# Editing a nanobody against bacterial dCTP deaminase

The starting design was a 118-residue nanobody (VHH) modelled against a bacterial dCTP deaminase. All structures and all changes in binding described here were computed, not measured.

Target sequence: MIKGDFLERLGKDGPTGLWIDPLLDERQIGEVTIDLRLGYDFLVSIVTRRPFIGIARDDERFRSIASYFQPTRRELGERFILYPDQVVLATTLEYVALPSDCYADILTRSSYTRLGITVSTMVQPGFRGCFSVELFNHGNNPIELVVGAKMFQMRLTKLVDQLKYGGLERKYFGNVRPTPSRAADDGDLPRLASLSNVDRRE

Starting nanobody: ELQLVESGGGLVQAGGSLTVSCAASGFTFSDHQMHWSRQAPGKERELVATISTVGVALYADTVKGRFTISRDNAKNTLYLQMNSLKPEDTAMYYCARRSREDGGQSYWGQGTQVTVSG

The two are predicted to dock like this:
């Protein structure tokens, strides 16, 4: 999709419209992408004293995956240091309502990619919320981030047919703050253990 | 009760200027993104300009450089200054507030007619 498509959709009612709030600079709407800003809320991974983070719920001593993250908040213009080898969950500043006929890819803007920071997230059609992003510093130096800086870019891709989004539960639908991994909530994990137990009893 | 009332439309010659305005009531005006749309006879409604809560403006390519959207949060009023008007700008002009809930429905005013002759 290109700039004319973005502008048309920003004024369009109904499920195929695009909503972005706040839009702090008109230059965020680019020719082929839309720039998005670093939000207020962070989940900072912490080093566990356990041997690993368990994702299966079959251990009596199971701990929620959220317990391995420490929430931190910064205000607009404040600084956040992203250290090498640290996983940080963040959000965009903007609340975005995607058209029901488009999905989005969220990428790091090249100025941050060149410092060794990467983000790559796909967002389903019709999503409403602040996008959660996974920040990782692949470089050797700590990097100072600024809340509200244009750190991300969004590319919209139109579907051939409109997908009816909703009616089914989604793990991250409607979120405005970063959400820890819900890998432990995957219904297939207990099924896998059950399939192993279906083997010969004798 | 939420209301949007447009005014200031009229007949103007090509090359002329006109300002339309929208009086808003029944909601916290300063907390909402506002926009102008227009609908010519036999055509779909199209975005003209949008303005954020902090005054950042976006324009359709067909009006950029000629039209200016602005807001006065103290008066709960939205404006559209239209310069260098063309016959193609003839349309009903609507003020709108767009809600992010319920599929992005907009609240529309009744519109004000702008007719560009010549």
């Amino acid at each position: 999709m290109i700039k004319g498509d973005f502008l048309e959709r920003l004024g369009k009612d109904g499920p195929t419209g695009l909503w972005i709030d706040p839009l702090l600079d008109e230059r965020q709407i680019g020719e082929v992408t839309i720039d998005l800003r670093l939000g207020y809320d962070f989940l900072v991974s912490i080093v566990t004293r356990r041997p690993f983070i368990g994702i299966a719920r079959d251990d009596e001593r199971f701990r929620s995956i959220a317990s391995y993250f420490q929430p931190t908040r910064r205000e607009l213009g404040e600084r956040f240091i992203l250290y090498p080898d640290q996983v940080v969950l963040a959000t965009t500043l903007e609340y975005v309502a995607l058209p029901s006929d488009c999905y989005a890819d969220i990428l790091t803007r090249s100025s941050y990619t060149r410092l060794g920071i990467t983000v790559s997230t796909m967002v389903q059609p019709g999503f409403r919320g602040c996008f959660s992003v996974e920040l990782f510093n692949h470089g050797n130096n700590p990097i100072e981030l600024v809340v509200g800086a244009k750190m991300f870019q969004m590319r919209l891709t139109k579907l051939v047919d409109q997908l009816k989004y909703g009616g089914l539960e989604r793990k991250y639908f409607g979120n405005v703050r970063p959400t820890p991994s819900r890998a432990a909530d995957d219904g297939d994990l207990p099924r896998l253990a059950s399939l192993s137990n279906v083997d010969r009893r004798e | 009760e939420l209301q949007l009332v447009e005014s200031g439309g009229g007949l103007v010659q090509a090359g002329g200027s006109l300002t339309v305005s929208c009086a808003a009531s029944g909601f916290t005006f300063s907390d909402h993104q506002m926009h102008w749309s227009r609908q010519a006879p036999g055509k779909e409604r199209e975005l003209v300009a949008t303005i954020s809560t902090v005054g950042v403006a976006l324009y359709a390519d067909t009006v950029k450089g000629r039209f200016t959207i602005s807001r006065d949060n103290a008066k709960n009023t939205l404006y559209l200054q239209m310069n260098s008007l063309k016959p193609e700008d003839t349309a009903m002009y609507y003020c709108a507030r767009r809600s992010r809930e319920d599929g992005g429905q907009s609240y529309w005013g009744q519109g004000t007619q702008v007719t560009v002759s010549g």

Numbering runs sequentially along each chain, without an antibody scheme. The nanobody sat mostly on the target's N-terminal region. In CDR2, V54, V56 and L58 lay against the target's L23 to E26 and I29, while S52 hydrogen-bonded to the backbone of target L23. In CDR3, R98 bonded to the target backbone at L10, K12 and L18, R100 rested on target W19 and Y95, and the backbone of S106 bonded to target D13. Framework residues L47 and W108 met target G11 and D13, respectively.

Each variant was compared with the parent sequence, meaning the best design up to that point.

## G103Q

With G103Q in CDR3, predicted binding was essentially unchanged. Glycine only grazed target R128, and glutamine did no more despite its added side chain. The parent sequence kept G103.

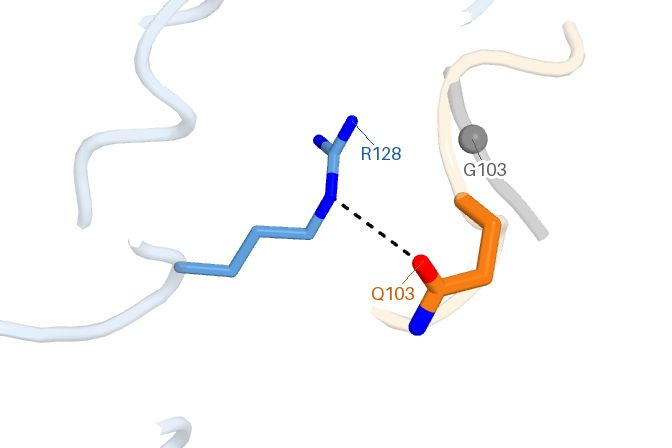
G103Q is shown beside target R128, with the old side chain in gray, the new one in orange and target residues in blue. These views use one predicted model apiece and draw its polar contacts as dashes; a bond that most other predictions lack is treated as absent in the text.

## R98K and R100L

The CDR3 edits R98K and R100L were predicted to boost binding. Lysine preserved arginine's bonds to the target backbone and its contact with target W19. Leucine also stayed on W19, but exchanged target Y95 for A97 and R128. Elsewhere, new contacts included a bond from binder Q33 to the backbone of target I20, while binder W108 left target D13.

Removing a positive charge near target R128 may have helped, although neither edit was tested alone. Both were carried forward.

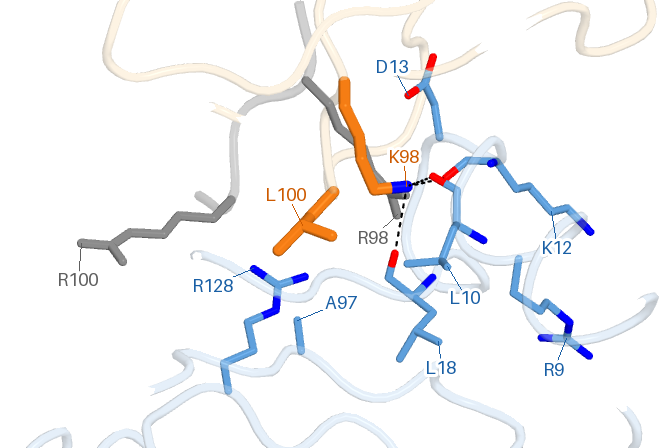
R98K and R100L are shown with target L10, K12, L18, A97 and R128.

## S52W

S52W in CDR2 was computed to be strongly favorable. Serine had offered a hydrogen bond to the backbone of target L23. Tryptophan bonded instead to the backbone of target I20 and pressed against target L10 and L23. Its large ring probably suited this spot because it can cover nonpolar surface while still donating a hydrogen bond. W52 joined the parent sequence.

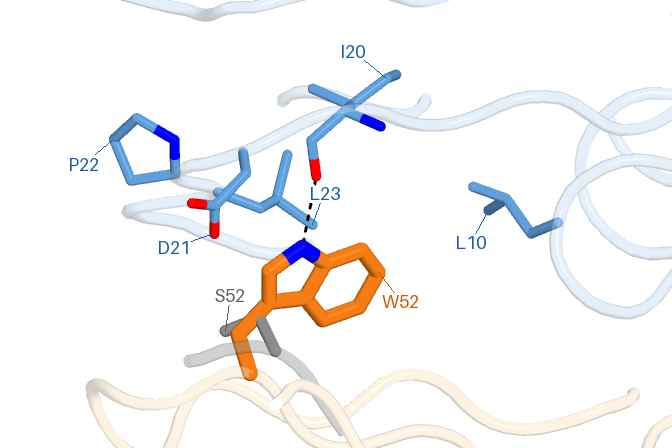
S52W is shown with target L10 and I20 to L23.

## V54L and V56D

Together, V54L and V56D in CDR2 were predicted to diminish binding sharply. In the parent sequence, V54 only brushed target L23 and L24, whereas V56 lay along target L23 to E26. The variant could not be placed reliably, so its contacts were unknown. Aspartate may have been repelled by target D25 and E26, but an effect of V54L could not be excluded. Neither edit was kept.

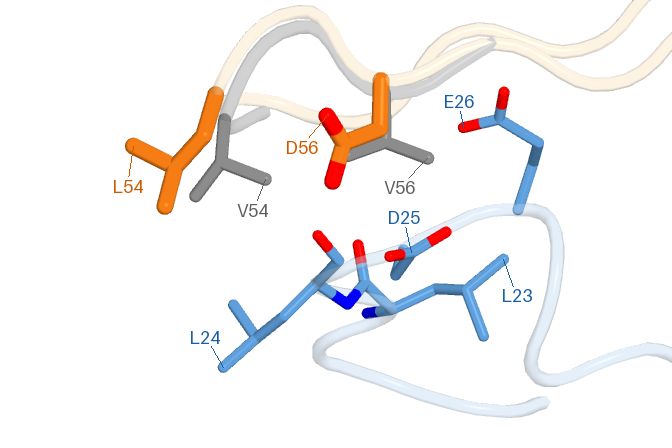
V54L and V56D are overlaid on the parent's pose beside target L23 to E26.

## W52M and K98M

The variant carrying W52M in CDR2 and K98M in CDR3 was predicted to bind far more weakly. Binder W52 had bonded to the target backbone at I20, and binder K98 at L10 and L18. No dependable arrangement emerged for the variant. A methionine side chain cannot donate such hydrogen bonds, which plausibly contributed, and the pair was discarded.

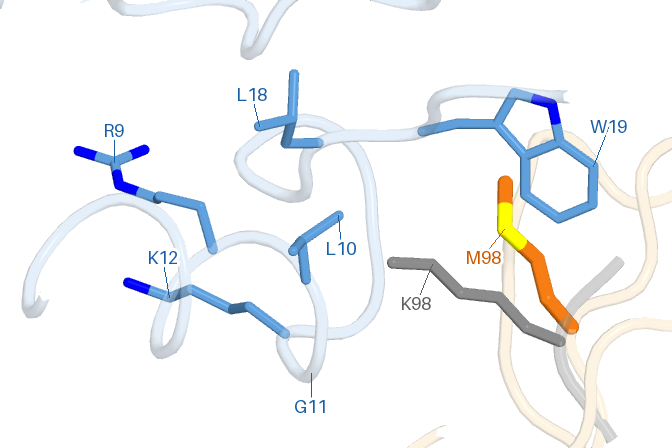
K98M is overlaid on the parent's pose near target R9 to K12, L18 and W19.

## L58Y and Q105R

Predicted binding was greatly reduced by L58Y in CDR2 with Q105R in CDR3. Leucine had touched target L7, E26 and I29; tyrosine kept L7 and I29 but traded E26 for target K3. Binder position 105 merely skimmed target D13 and G14 with either side chain. The bulkier, more polar tyrosine may have fitted poorly, but these small contact changes did not explain so large a loss. The parent sequence was retained.

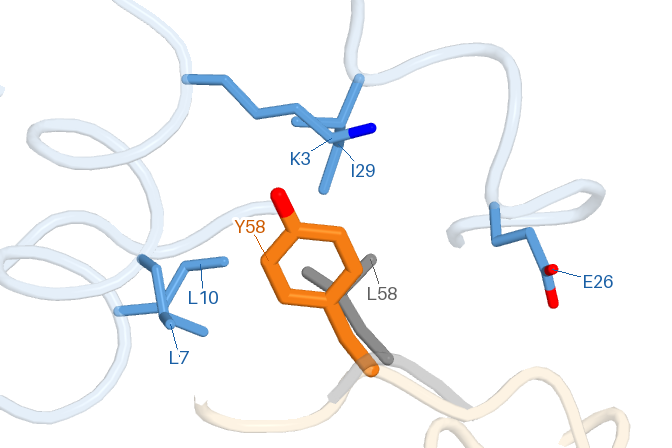
L58Y is shown among target K3, L7, L10, E26 and I29.

## V56E

On its own, V56E in CDR2 was computed to be highly unfavorable. Valine had fitted against target L23, L24, D25 and E26, whereas the glutamate variant yielded no trustworthy pose. A negative charge was probably a poor match for a stretch made of leucines and acidic residues. Valine stayed.

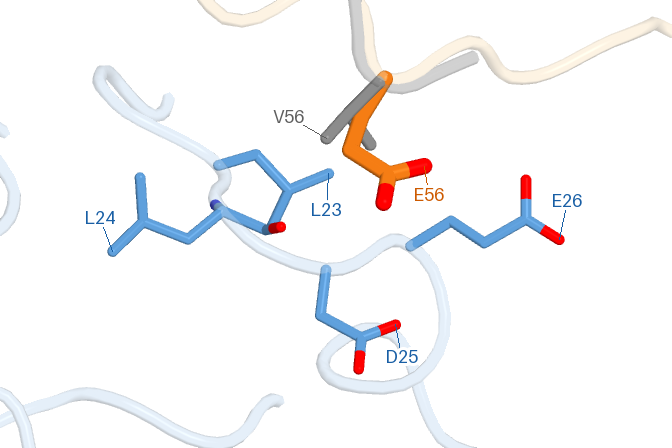
V56E is shown beside target L23 to E26.

## V56M

V56M was predicted to diminish binding greatly. Methionine maintained contact with target L23, D25 and E26 but lost target L24. Because it is uncharged, repulsion could not explain every loss at this CDR2 position. Shape probably mattered too, with compact, branched valine fitting better than a long, flexible chain. The edit was dropped.

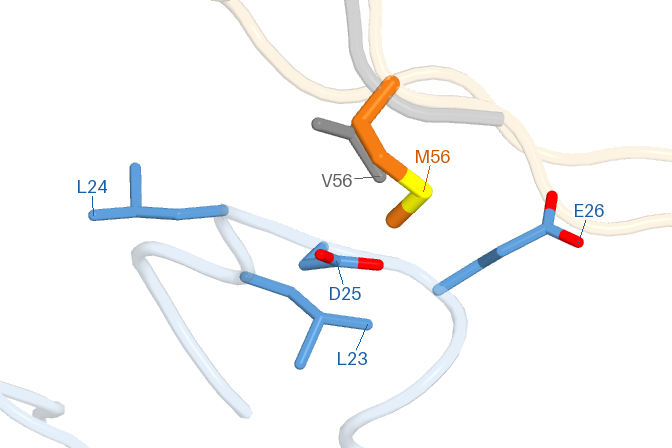
V56M is shown beside target L23 to E26.

## Y59R and G104I

With Y59R in CDR2 and G104I in CDR3, the nanobody was predicted to bind more tightly. Binder position 59 hardly reached target L7 before or after. G104 had made only glancing contacts, but isoleucine settled against target G17, L18 and W19, and its backbone bonded to that of target G14. Binder W108, whose contact with target D13 came and went between models, lost it here.

The new nonpolar packing made G104I the likelier contributor, although no variant isolated it. Both edits entered the parent sequence.

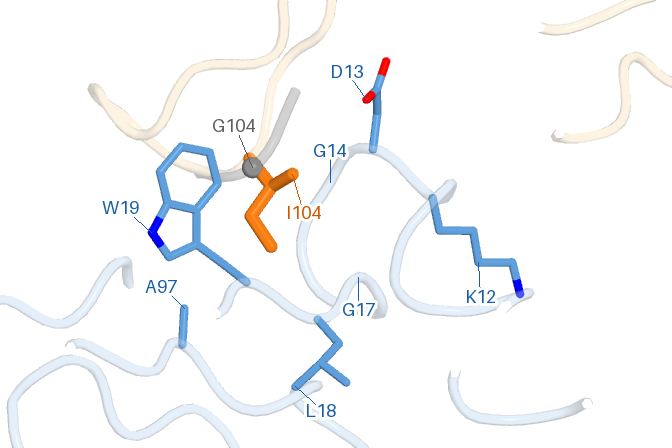
G104I is shown with target K12 to G14, G17 to W19 and A97.

## W52S and L100P

Combining the CDR2 reversion W52S with L100P in CDR3 was computed to be very unfavorable. Serine returned to the backbone of target L23, giving up tryptophan's bond to target I20 and its packing against L10, P22 and L23. Proline stayed on target W19 and Y95 but lost R128. The result fitted the earlier gain from S52W, though proline may also have constrained CDR3. Both edits were set aside.

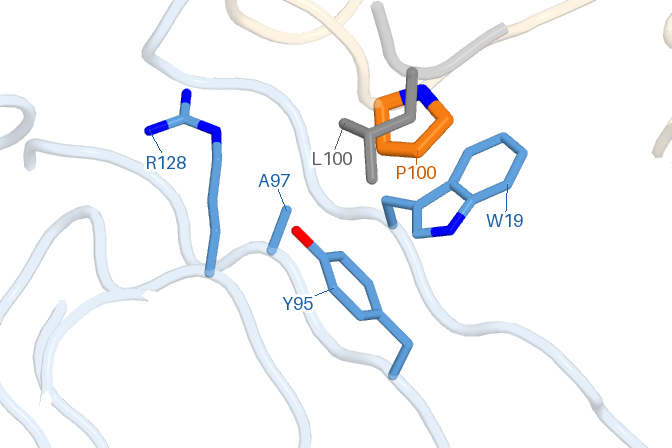
L100P is shown with target W19, Y95, A97 and R128.

## G103A and S106P

The CDR3 pair G103A and S106P left predicted binding much reduced. Alanine lost glycine's faint touch on target R128. Serine had bonded to target D13 through both backbone and side chain, whereas proline held no lasting contact. Binder Q33 also lost target W19 and I20, although binder K98 and S99 gained hydrogen bonds.

Proline has neither a backbone NH nor a hydroxyl, which offers a plausible cause, but alanine may also have disturbed the loop. Neither edit was adopted.

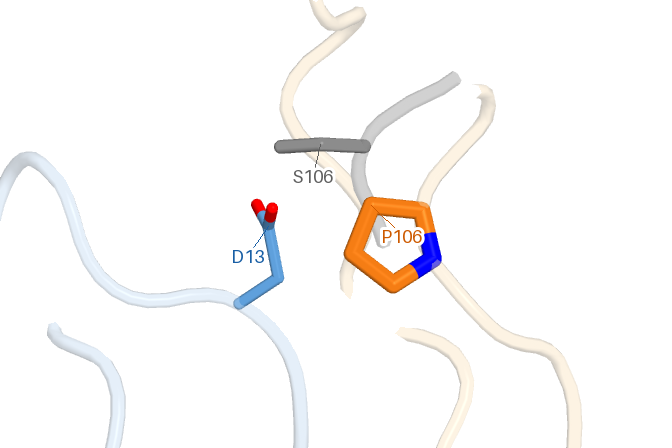
S106P is shown next to target D13.

## D102E and I104F

D102E and I104F, both in CDR3, were predicted to diminish binding. Glutamate lost aspartate's marginal contact with target R128. Phenylalanine remained on target W19 and spread over G14, P15, A97 and R128, but gave up target G17, L18 and the backbone bond to G14. The ring may have been too bulky to sit where isoleucine had, though the two edits were not separated. The parent sequence stood.

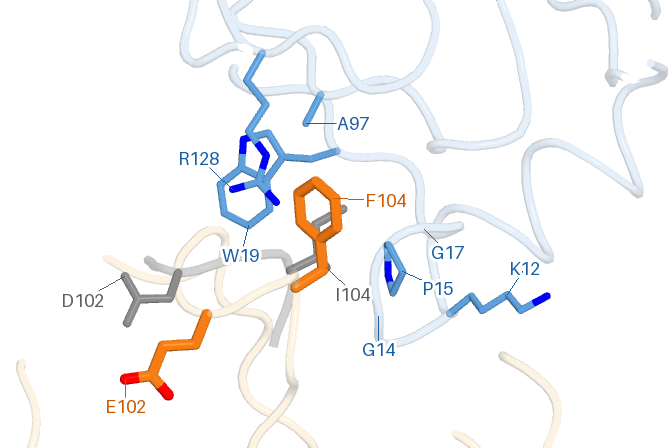
D102E and I104F are shown with target G14, P15, G17, W19, A97 and R128.

## V56D and S106Y

A variant with V56D in CDR2 and S106Y in CDR3 was predicted to bind much more weakly, and its placement was too uncertain to assign contacts. The edits replaced the valine lying on target L23 to E26 and the serine bonded to target D13. Either an acid near acids or a large ring in place of a small donor could have been responsible. Neither was retained.

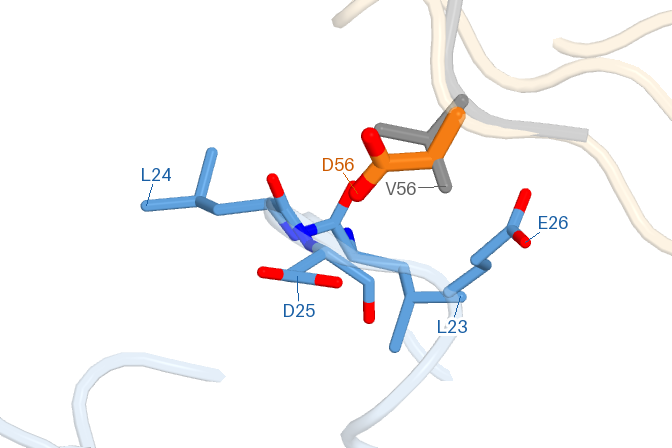
V56D is overlaid on the parent's pose beside target L23 to E26.

## W52M

Predicted binding was reduced by W52M alone. At this CDR2 position, methionine still touched target L23 but lost L10, P22 and the bond to the I20 backbone. Nonpolar character apparently could not replace tryptophan's breadth and ring NH, so W52 remained. The larger drop when K98M accompanied this edit suggested that binder K98 mattered too, although the parent sequences differed.

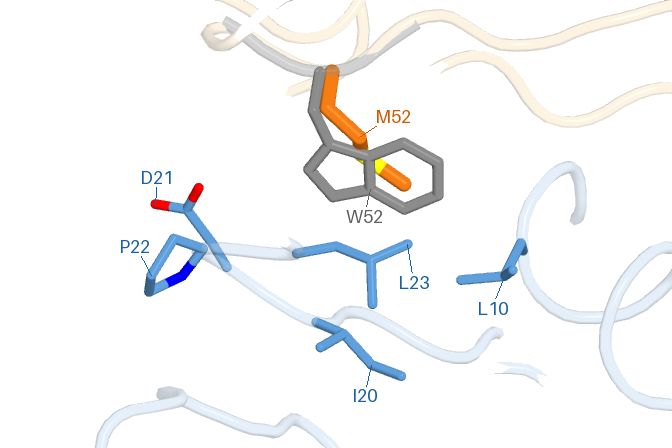
W52M is shown with target L10 and I20 to L23.

## V56I and D102T

V56I in CDR2 with D102T in CDR3 was computed to be roughly neutral. Isoleucine preserved valine's contacts with target L23 to E26, consistent with a preference for nonpolar, beta-branched side chains. The backbones of binder T102 and E101 gained bonds to target R128, without a clear net benefit. The edits were not carried forward.

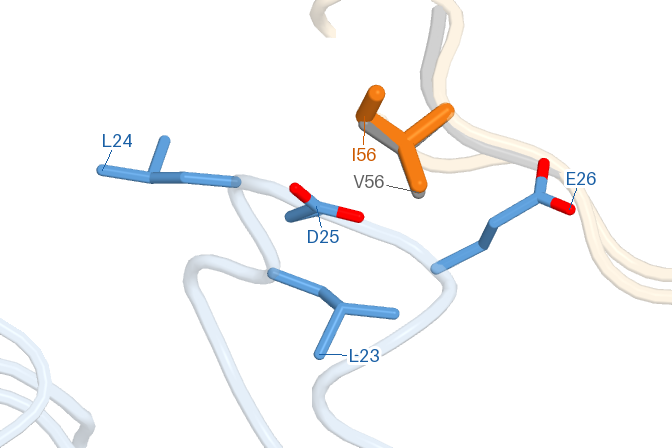
V56I is shown beside target L23 to E26.

## The resulting design

The best design carried S52W, Y59R, R98K, R100L and G104I. It was predicted to bind far more tightly than the starting nanobody, and its interface was modelled with confidence.

Its sequence: ELQLVESGGGLVQAGGSLTVSCAASGFTFSDHQMHWSRQAPGKERELVATIWTVGVALRADTVKGRFTISRDNAKNTLYLQMNSLKPEDTAMYYCARKSLEDGIQSYWGQGTQVTVSG

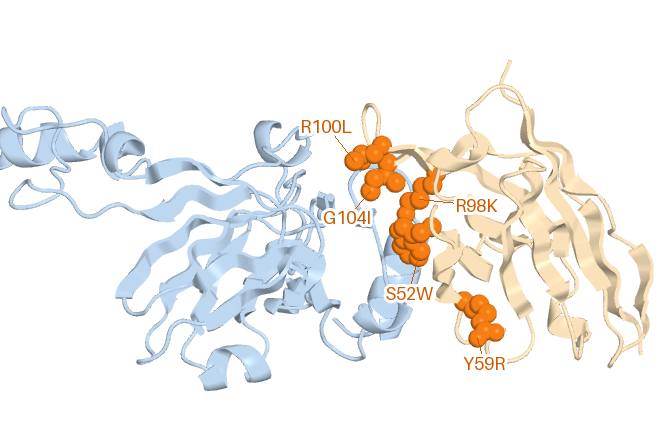
The whole complex is shown with the target in pale blue, the binder in pale orange and side chains that differ from the start as orange spheres.

## What this target wants from a binder

In CDR2, the predictions favored tryptophan at binder position 52, covering target L10, P22 and L23 while bonding to the I20 backbone. They favored valine at binder position 56, with isoleucine apparently tolerated, and supported keeping leucine at 58, against target L7 and I29.

In CDR3, where the evidence came mostly from paired edits, they favored lysine at 98 to bond to the target backbone, aliphatic side chains at 100 and 104 around target W19, and serine at 106 to engage target D13.

The predictions argued against acidic or long side chains at binder position 56, and against serine or methionine at 52. Less certainly, they disfavored tyrosine at 58, methionine at 98, proline at 100, phenylalanine at 104, and proline or tyrosine at 106.